User: My target is the bacterial HTH-type transcriptional regulator NmtR: MVENDHEQISCANLLKVLADETRLAVVRQLMDGPKHVGEINESLGLEQSLLSHHLKTLREAGLVIGDRDGKAVLYSLAPEFKGSRMKDAINLGCCLISFES

The starting nanobody is: QVQLVESGGGMVQPGGSLRLSCAASGFTINNYFMAWVRRAPGKGPEWVSTIFRNTDEAYYADSVKGRFTISRDNAKNTLYLQMNSLKPEDTALYYCARQTRGGFIGDVSALDYWGQGTQVTVSS

Predicted starting complex, target first:
């Protein structure tokens, strides 16, 4: 039984998740490398519960991973999106999302 | 149905090596983050290592970093743990487990399916 294969998020679902200013800003920051939650929030200034909700949405979509470092969580882009050719962009396989020109 | 079966445990002297295997069925291991967890006598589960889906990238607990290597063979649907420079403190029942989507790396509560474990004993 391979029921969990359909749980991989399709390109359309990844785009829906990224169609939010906060989640897009988080992903953009993580393109520069891993960051702790506090570092992510320095520029965003969100209430903790709201940022946690956005981070959970990104984790569940498979766009980011979280790693507990003591009581802090270290976030990074999921490894499959960290290609050496993703300078200012994320390659979702079906499309390329580019930041800053 | 999802099954994980560990093997390769045994007794070894300090400084020795062992390679554990985990045969998976009912799902494709490359589609999931997969982990090794150990339980020493009288202690709770301790996360050891996680290998990422779709890549060979991996993360390790500080206590095993540099000594243990997690890997997988997608053709055999099998997860491995190469354990080198073993210490008496590594004595434990070793489980392989599958991570739930959205779970944190290193969080044993985020592991939804577990094998029955294979015993590793490092005797001085």
């Amino acid at each position: 039984m391979v029921e969990n294969d359909h749980e991989q998020i399709s390109c359309a679902n990844l785009l829906k998740v990224l169609a939010d200013e906060t989640r897009l800003a988080v992903v953009r920051q993580l393109m520069d490398g891993p960051k702790h939650v506090g570092e992510i929030n320095e520029s965003l200034g969100l209430e903790q519960s709201l940022l946690s909700h956005h981070l959970k949405t990104l984790r569940e979509a498979g766009l980011v991973i979280g790693d507990r470092d003591g009581k802090a969580v270290l976030y990074s882009l999921a490894p499959e999106f960290k290609g050496s050719r993703m300078k200012d962009a994320i390659n979702l396989g079906c499309c390329l999302i580019s930041f800053e020109s | 149905q999802v099954q994980l079966v560990e093997s390769g445990g045994g007794m070894v002297q300090p400084g020795g090596s062992l390679r554990l295997s985990c045969a998976a069925s009912g799902f494709t291991i490359n589609n999931y983050f997969m982990a090794w967890v150990r339980r020493a006598p009288g202690k709770g589960p301790e996360w050891v290592s996680t290998i990422f889906r779709n890549t060979d990238e991996a993360y390790y607990a500080d206590s095993v970093k540099g000594r243990f290597t997690i890997s997988r063979d997608n053709a055999k649907n099998t997860l491995y743990l190469q354990m080198n420079s073993l210490k008496p403190e590594d004595t434990a029942l070793y489980y392989c487990a599958r991570q739930t989507r959205g779970g944190f790396i290193g969080d044993v509560s985020a592991l939804d399916y577990w094998g029955q474990g294979t015993q590793v004993t490092v005797s001085s």

How does it sit on the target?

Expert: With each chain numbered sequentially, rather than by an antibody scheme, CDR3 lies along a target strand. Binder I105 forms backbone hydrogen bonds with target G66 and R68, while binder F104 rests against target R59, G66, R68 and V73. CDR2 covers target P79 and E80, and binder F33 in CDR1 meets target I65. All structures and outcomes here are computed predictions, untested by experiment. Each mutant is compared with its parent, the best design so far.

User: Binder R101 hydrogen-bonds to the backbone of target E7, and binder I105 pairs with the strand. Rate R101P with I105L: helps, hurts, or neutral?

Expert: Hurts, by prediction. No reliable pose emerges. Proline may restrict the loop, or leucine may suit the strand less well, but their effects cannot be separated.

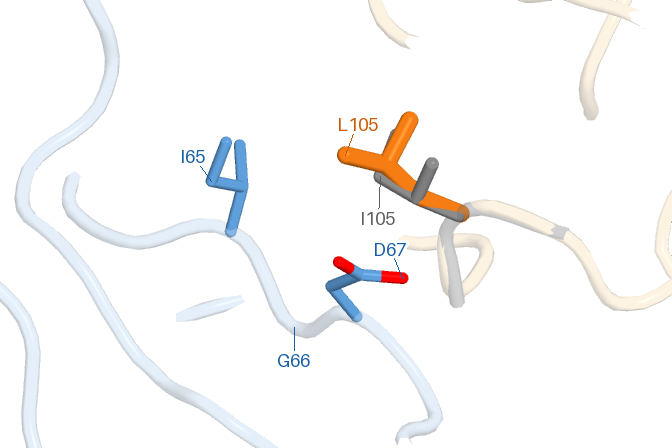
I105L is overlaid on the parent's pose near target I65, G66 and D67, with the old side chain grey, the new one orange and target residues blue. Each close-up shows one of several predicted models, with close polar atoms joined by dashes; some don't hold up in repeat predictions, and the text doesn't count them.

User: Binder N54 hydrogen-bonds to target E80. Is N54F a favourable change?

Expert: No, it is predicted to be unfavourable. The binder's placement becomes uncertain. Phenylalanine cannot supply that hydrogen bond, which may explain the cost.

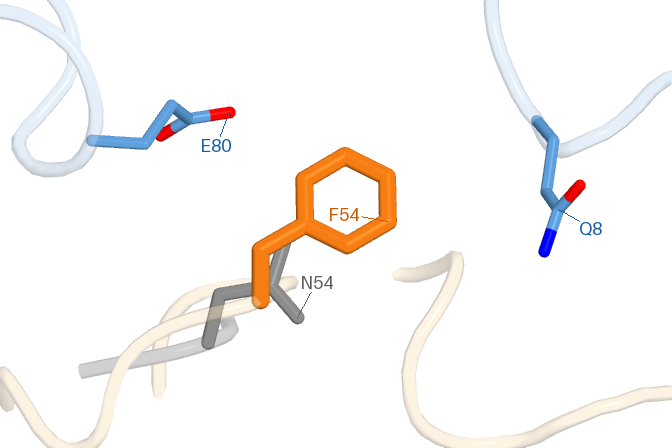
N54F is shown with target Q8 and E80.

User: Binder R53 forms a salt bridge with target E80 and bonds to the backbone of target G62, while binder E57 rests on target P79. Verdict on R53S with E57D?

Expert: Strongly detrimental in the model, with no dependable pose. Losing the salt bridge is a plausible cause, though the shorter aspartate could also contribute.

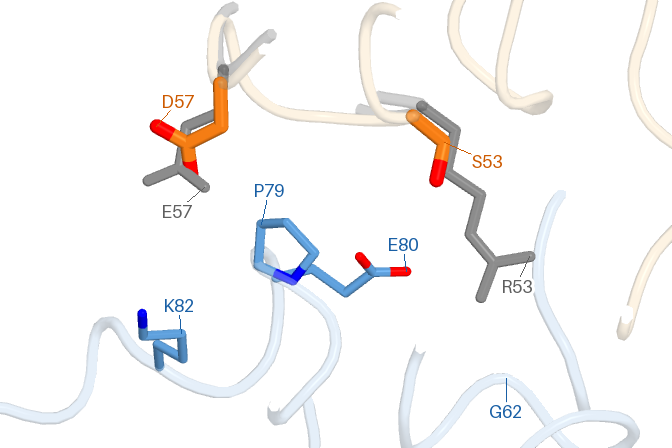
R53S and E57D are shown with target G62, P79, E80 and K82.

User: The backbone of binder G102 hydrogen-bonds to target R59. How does G102T rate?

Expert: It is predicted to hurt badly, leaving the pose unresolved. The loop may need glycine's small size or its access to unusual backbone angles.

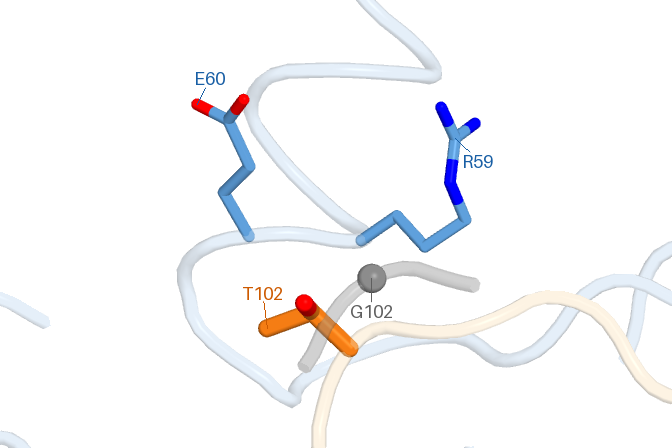
G102T is shown with target R59 and E60.

User: Binder R98, in CDR3, has no consistent target contact. Is R98Q favourable?

Expert: It is predicted to be neutral, so the parent stays. Q98 makes no consistent contact either, but the pose shifts. Binder T55 gains contact with target E80, and binder G102 trades its bond to target R59 for one to the backbone of target E60. Binder F33 and Y59 lose target I65 and D67, respectively. The gains and losses may cancel.

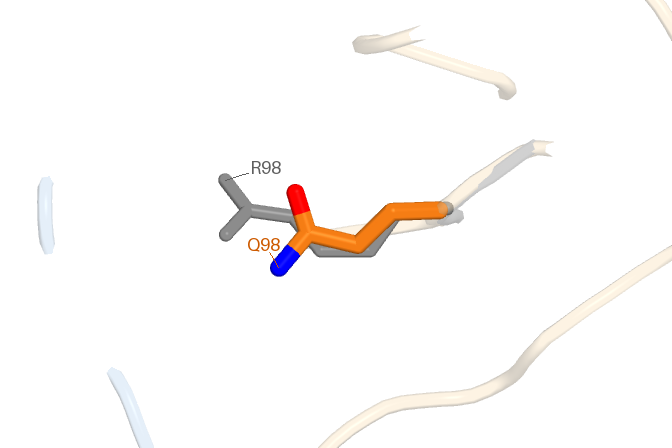
R98Q is shown with the parent overlaid on the new pose.

User: Verdict on G102D, at the glycine that bonds to target R59?

Expert: Strongly detrimental, by prediction. No trustworthy pose results. As with threonine, adding a side chain may disturb the loop's shape.

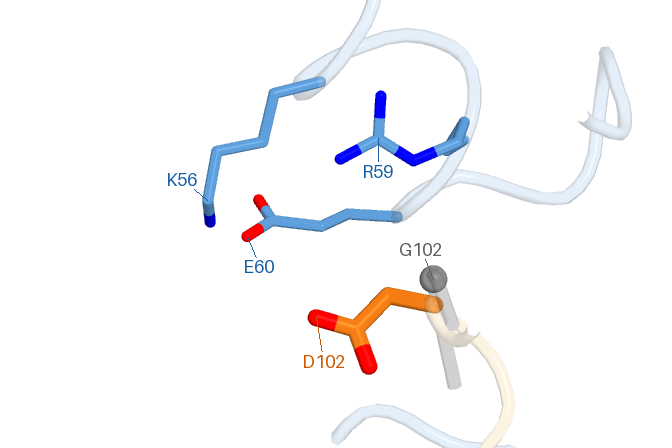
G102D is shown with target K56, R59 and E60.

User: Binder T55 lies against target P79. Rate T55Y together with G102E, at the contact with target R59.

Expert: The pair hurts badly in the model, and the pose is uncertain. Glycine loss is suspect given the earlier mutants, but the bulky tyrosine may add to the damage.

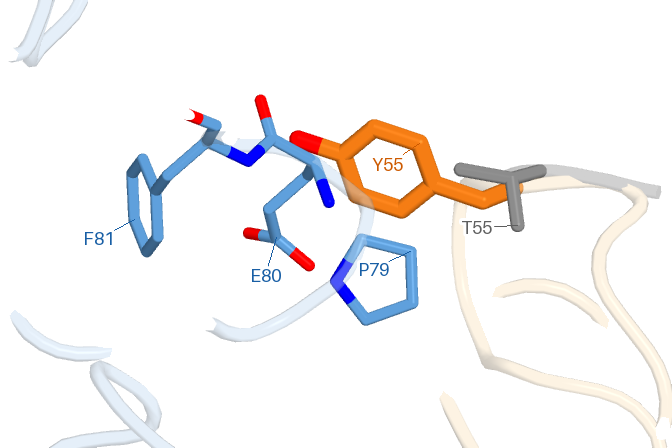
T55Y is overlaid on the parent's pose near target P79, E80 and F81.

User: Binder R53 pairs with target E80, and binder F104 sits among target R59, G66, R68 and V73. Is R53S with F104L favourable?

Expert: No, it is predicted to be very unfavourable, with no clear placement. Both mutants containing R53S fare poorly, which suggests the arginine matters, though neither isolates it.

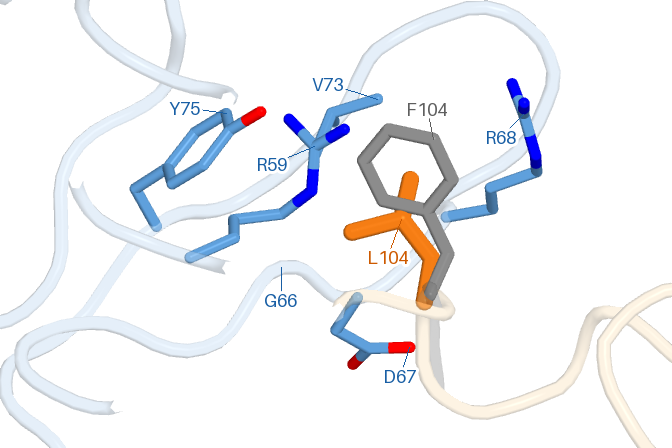
F104L is overlaid on the parent's pose near target R59, G66, R68 and V73.

User: Binder T55 touches target P79, and binder Y59 leans on target D67. Verdict on T55H with Y59A?

Expert: Strongly detrimental, as modelled. The pose is unresolved. Alanine removes most of a packing surface and histidine may crowd its neighbours, so either could be responsible.

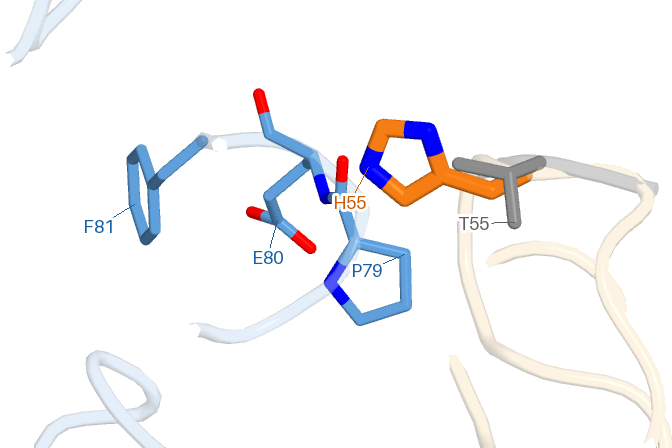
T55H is overlaid on the parent's pose near target P79, E80 and F81.

User: Binder F27 has no stable target contact, while binder F52 covers target I65 and P79. Rate F27M with F52D.

Expert: The pair is expected to hurt, and yields no reliable pose. A charge against that nonpolar patch could be costly, though F27M may also matter.

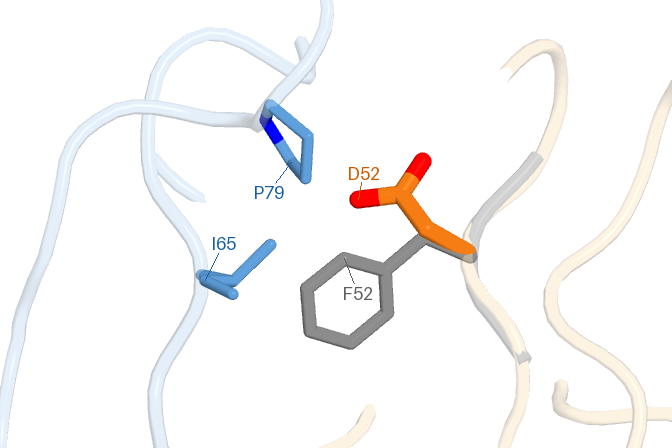
F52D is overlaid on the parent's pose near target I65 and P79.

User: Binder N54 bonds to target E80, and binder F104 contacts target R59, G66, R68 and V73. Is N54F with F104I favourable?

Expert: Yes, it is predicted to be favourable, and both mutations enter the new parent. F54 only grazes target E80, while I104 keeps the old contacts and adds target D67. Since N54F alone hurts, the gain probably comes from isoleucine, whose branched shape favours an extended backbone and may fit better beside the strand.

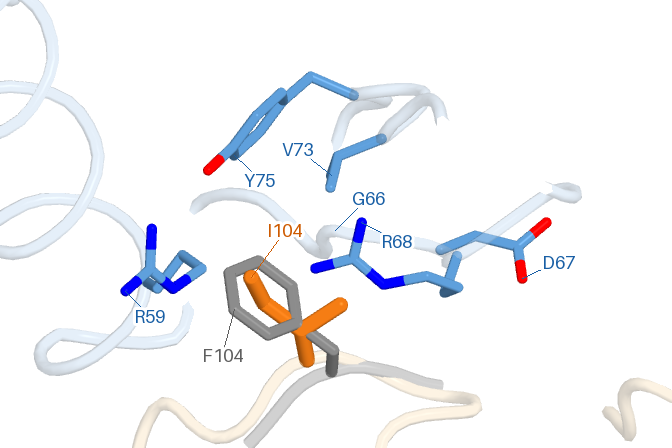
F104I is shown with target R59, G66, D67, R68 and V73.

User: Binder I104 now nestles between target R59, V73 and the G66 to R68 stretch. Verdict on I104Q?

Expert: Strongly detrimental, by prediction, with no dependable pose. The site probably prefers a nonpolar group, since even its arginines offer hydrocarbon stems to pack against.

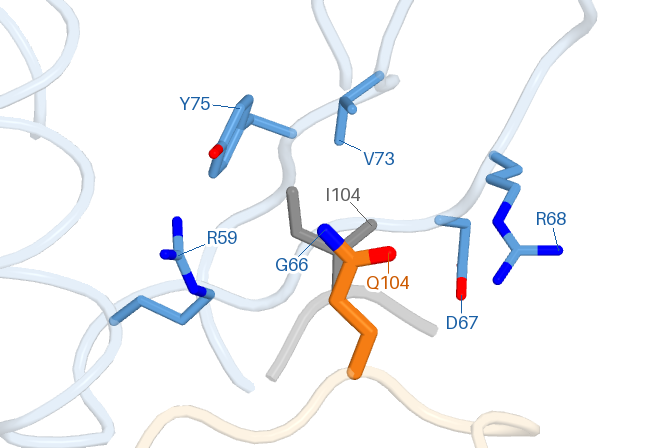
I104Q is shown with target R59, G66, D67, R68 and V73.

User: In this parent, binder F27 brushes target D5. How does F27R rate?

Expert: It hurts badly in the model, and the placement becomes uncertain. So faint a contact does not explain that. The phenylalanine may instead support the fold of CDR1.

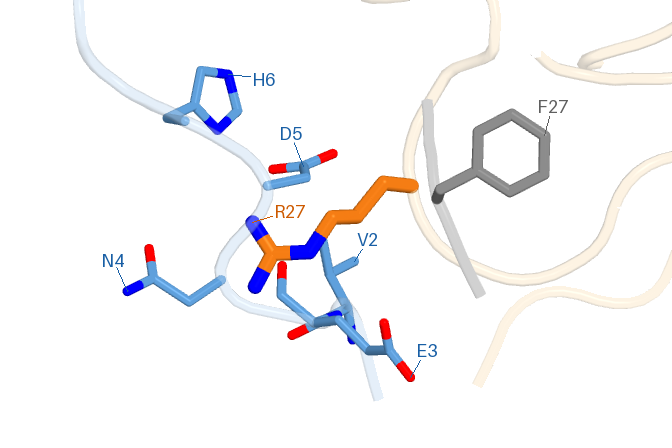
F27R is overlaid on the parent's pose near target V2 through H6.

User: Binder R101 now rests on target E60 and bonds to its backbone, while binder G102 bonds to target R59. Is R101N with G102E favourable?

Expert: No, it is predicted to be very unfavourable. N101 only skims target E7, R59 and E60. E102 keeps the backbone bond but presses against target E60. The lost arginine bond and the neighbouring negative charges could both contribute.

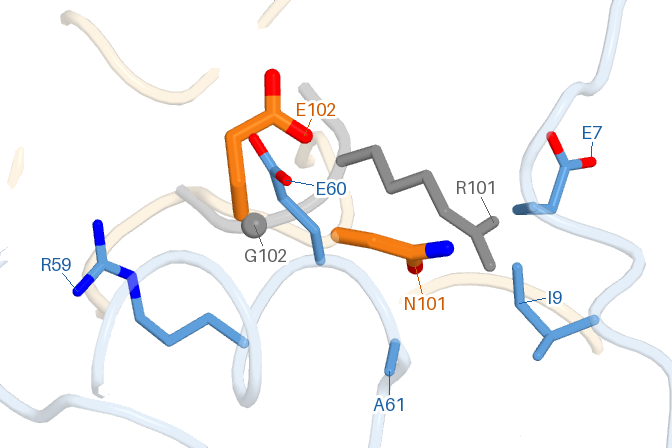
R101N and G102E are shown with target E7, R59 and E60.

User: Binder Y113, at the end of CDR3, lightly touches target E3. Verdict on Y113L?

Expert: Detrimental, as modelled. L113 has no lasting target contact. Little changes at the interface, so the tyrosine may mainly support the loop.

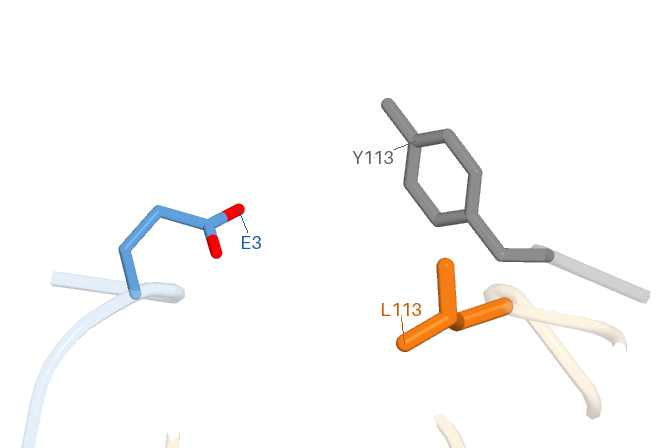
Y113L is shown with target E3.

User: Binder T55 has no consistent target contact in this parent. Rate T55S.

Expert: It is predicted to help, and joins the parent. S55 has no consistent contact either, so the contacts leave this gain unexplained.

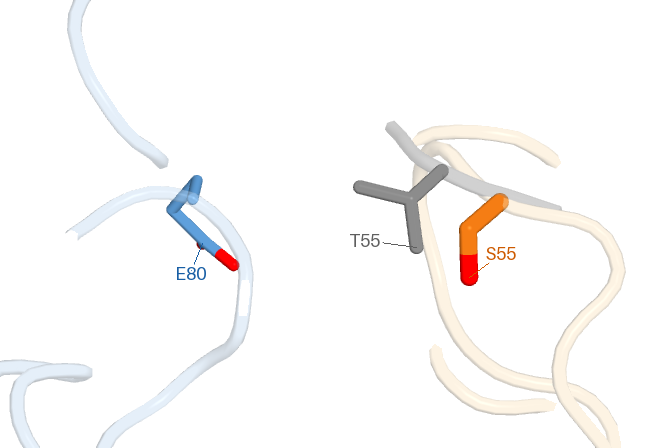
T55S is shown with target E80.

User: Binder G102 still bonds to target R59 through its backbone. Is G102D favourable in this parent?

Expert: No, the prediction is unfavourable. D102 forms salt bridges with target K56 and R59 but sits near the like charge of target E60. Binder G103 and I104 gain contacts with target G66, yet binder I104 loses its packing against target D67 and R68, and binder I105 against target D67. Repulsion and loop rearrangement seem to outweigh the new bridges.

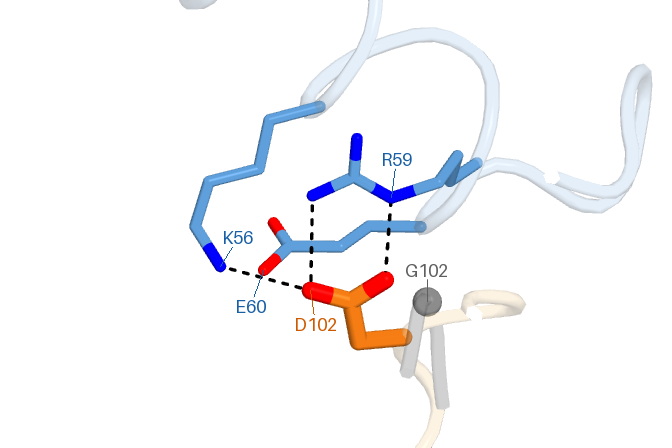
G102D is shown with target K56, R59 and E60.

User: Binder F52 lies against target I65 and P79. Verdict on F52T?

Expert: Beneficial, by prediction, so it is carried forward. T52 keeps target P79 and gives up target I65, which does not itself explain a gain. A compact, uncharged residue may let CDR2 settle more comfortably without introducing a charge as aspartate does.

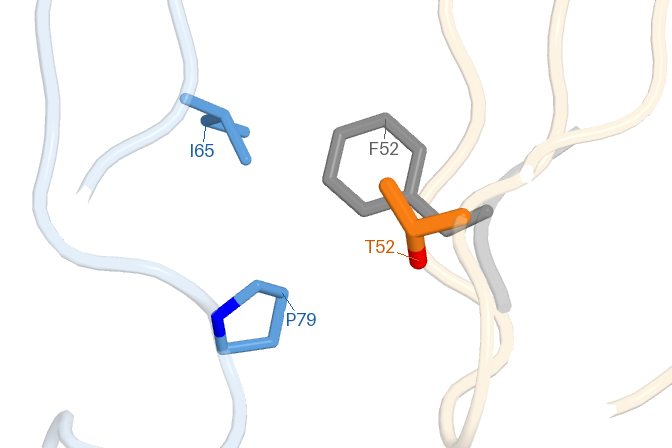
F52T is shown with target I65 and P79.

User: Binder R101 bonds to the backbone of target E60, while binder I105 pairs with target G66 and R68 and touches target D67. Rate R101I with I105L.

Expert: The pair is predicted to hurt badly. L105 keeps those strand contacts. I101 rests on target E7 and E60 without the hydrogen bond, and binder Y59 loses target D67. That points towards arginine loss, although leucine cannot be cleared.

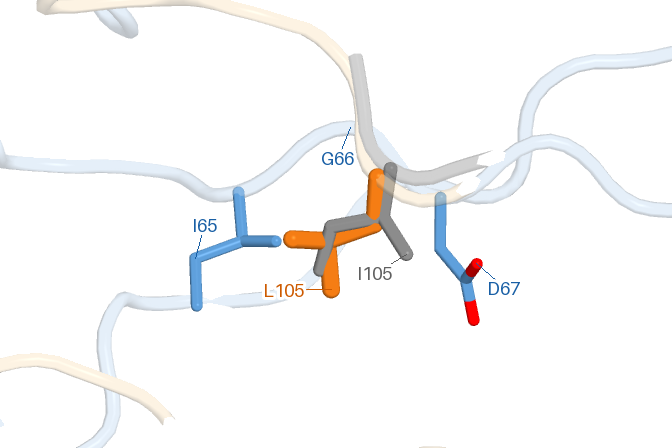
I105L is shown with target I65, G66 and D67.

User: Which design comes out best overall?

Expert: The one carrying F52T, N54F, T55S and F104I, which is predicted to be far better than the start and has a confidently modelled interface: QVQLVESGGGMVQPGGSLRLSCAASGFTINNYFMAWVRRAPGKGPEWVSTITRFSDEAYYADSVKGRFTISRDNAKNTLYLQMNSLKPEDTALYYCARQTRGGIIGDVSALDYWGQGTQVTVSS

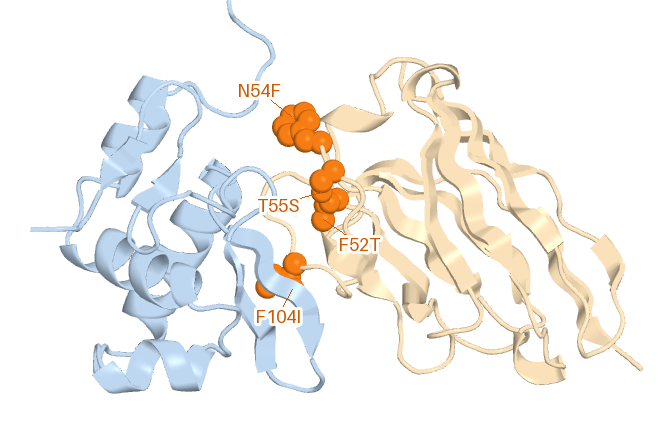
The whole complex is shown with the target pale blue, the binder pale orange and side chains that differ from the start as orange spheres.

User: What does this target want from a binder?

Expert: The predictions favour a CDR3 that pairs with the target strand, with binder I105 bonding backbone to backbone with target G66 and R68. Beside it, they favour nonpolar isoleucine at binder position 104, against target R59, D67, R68 and V73. Glycine suits binder position 102, by target R59, and arginine appears to suit 101, reaching the backbone of target E60.

Around this core, binder F33 and Y59 provide aromatic packing against target I65. Binder R53, E57 and D107 form salt bridges with target E80, K82 and R68, respectively, though their individual worth is not isolated. Small, uncharged residues are preferred in CDR2, with threonine at 52 and serine at 55. Binder F54 is carried along without evidence that it helps.

In the binder, the predictions argue against replacing G102, even to gain salt bridges, and against glutamine at 104. They also favour keeping the aromatic F27 and Y113 despite their scant target contact. Replacing R53 or R101 looks risky too, although that evidence comes only from paired mutations.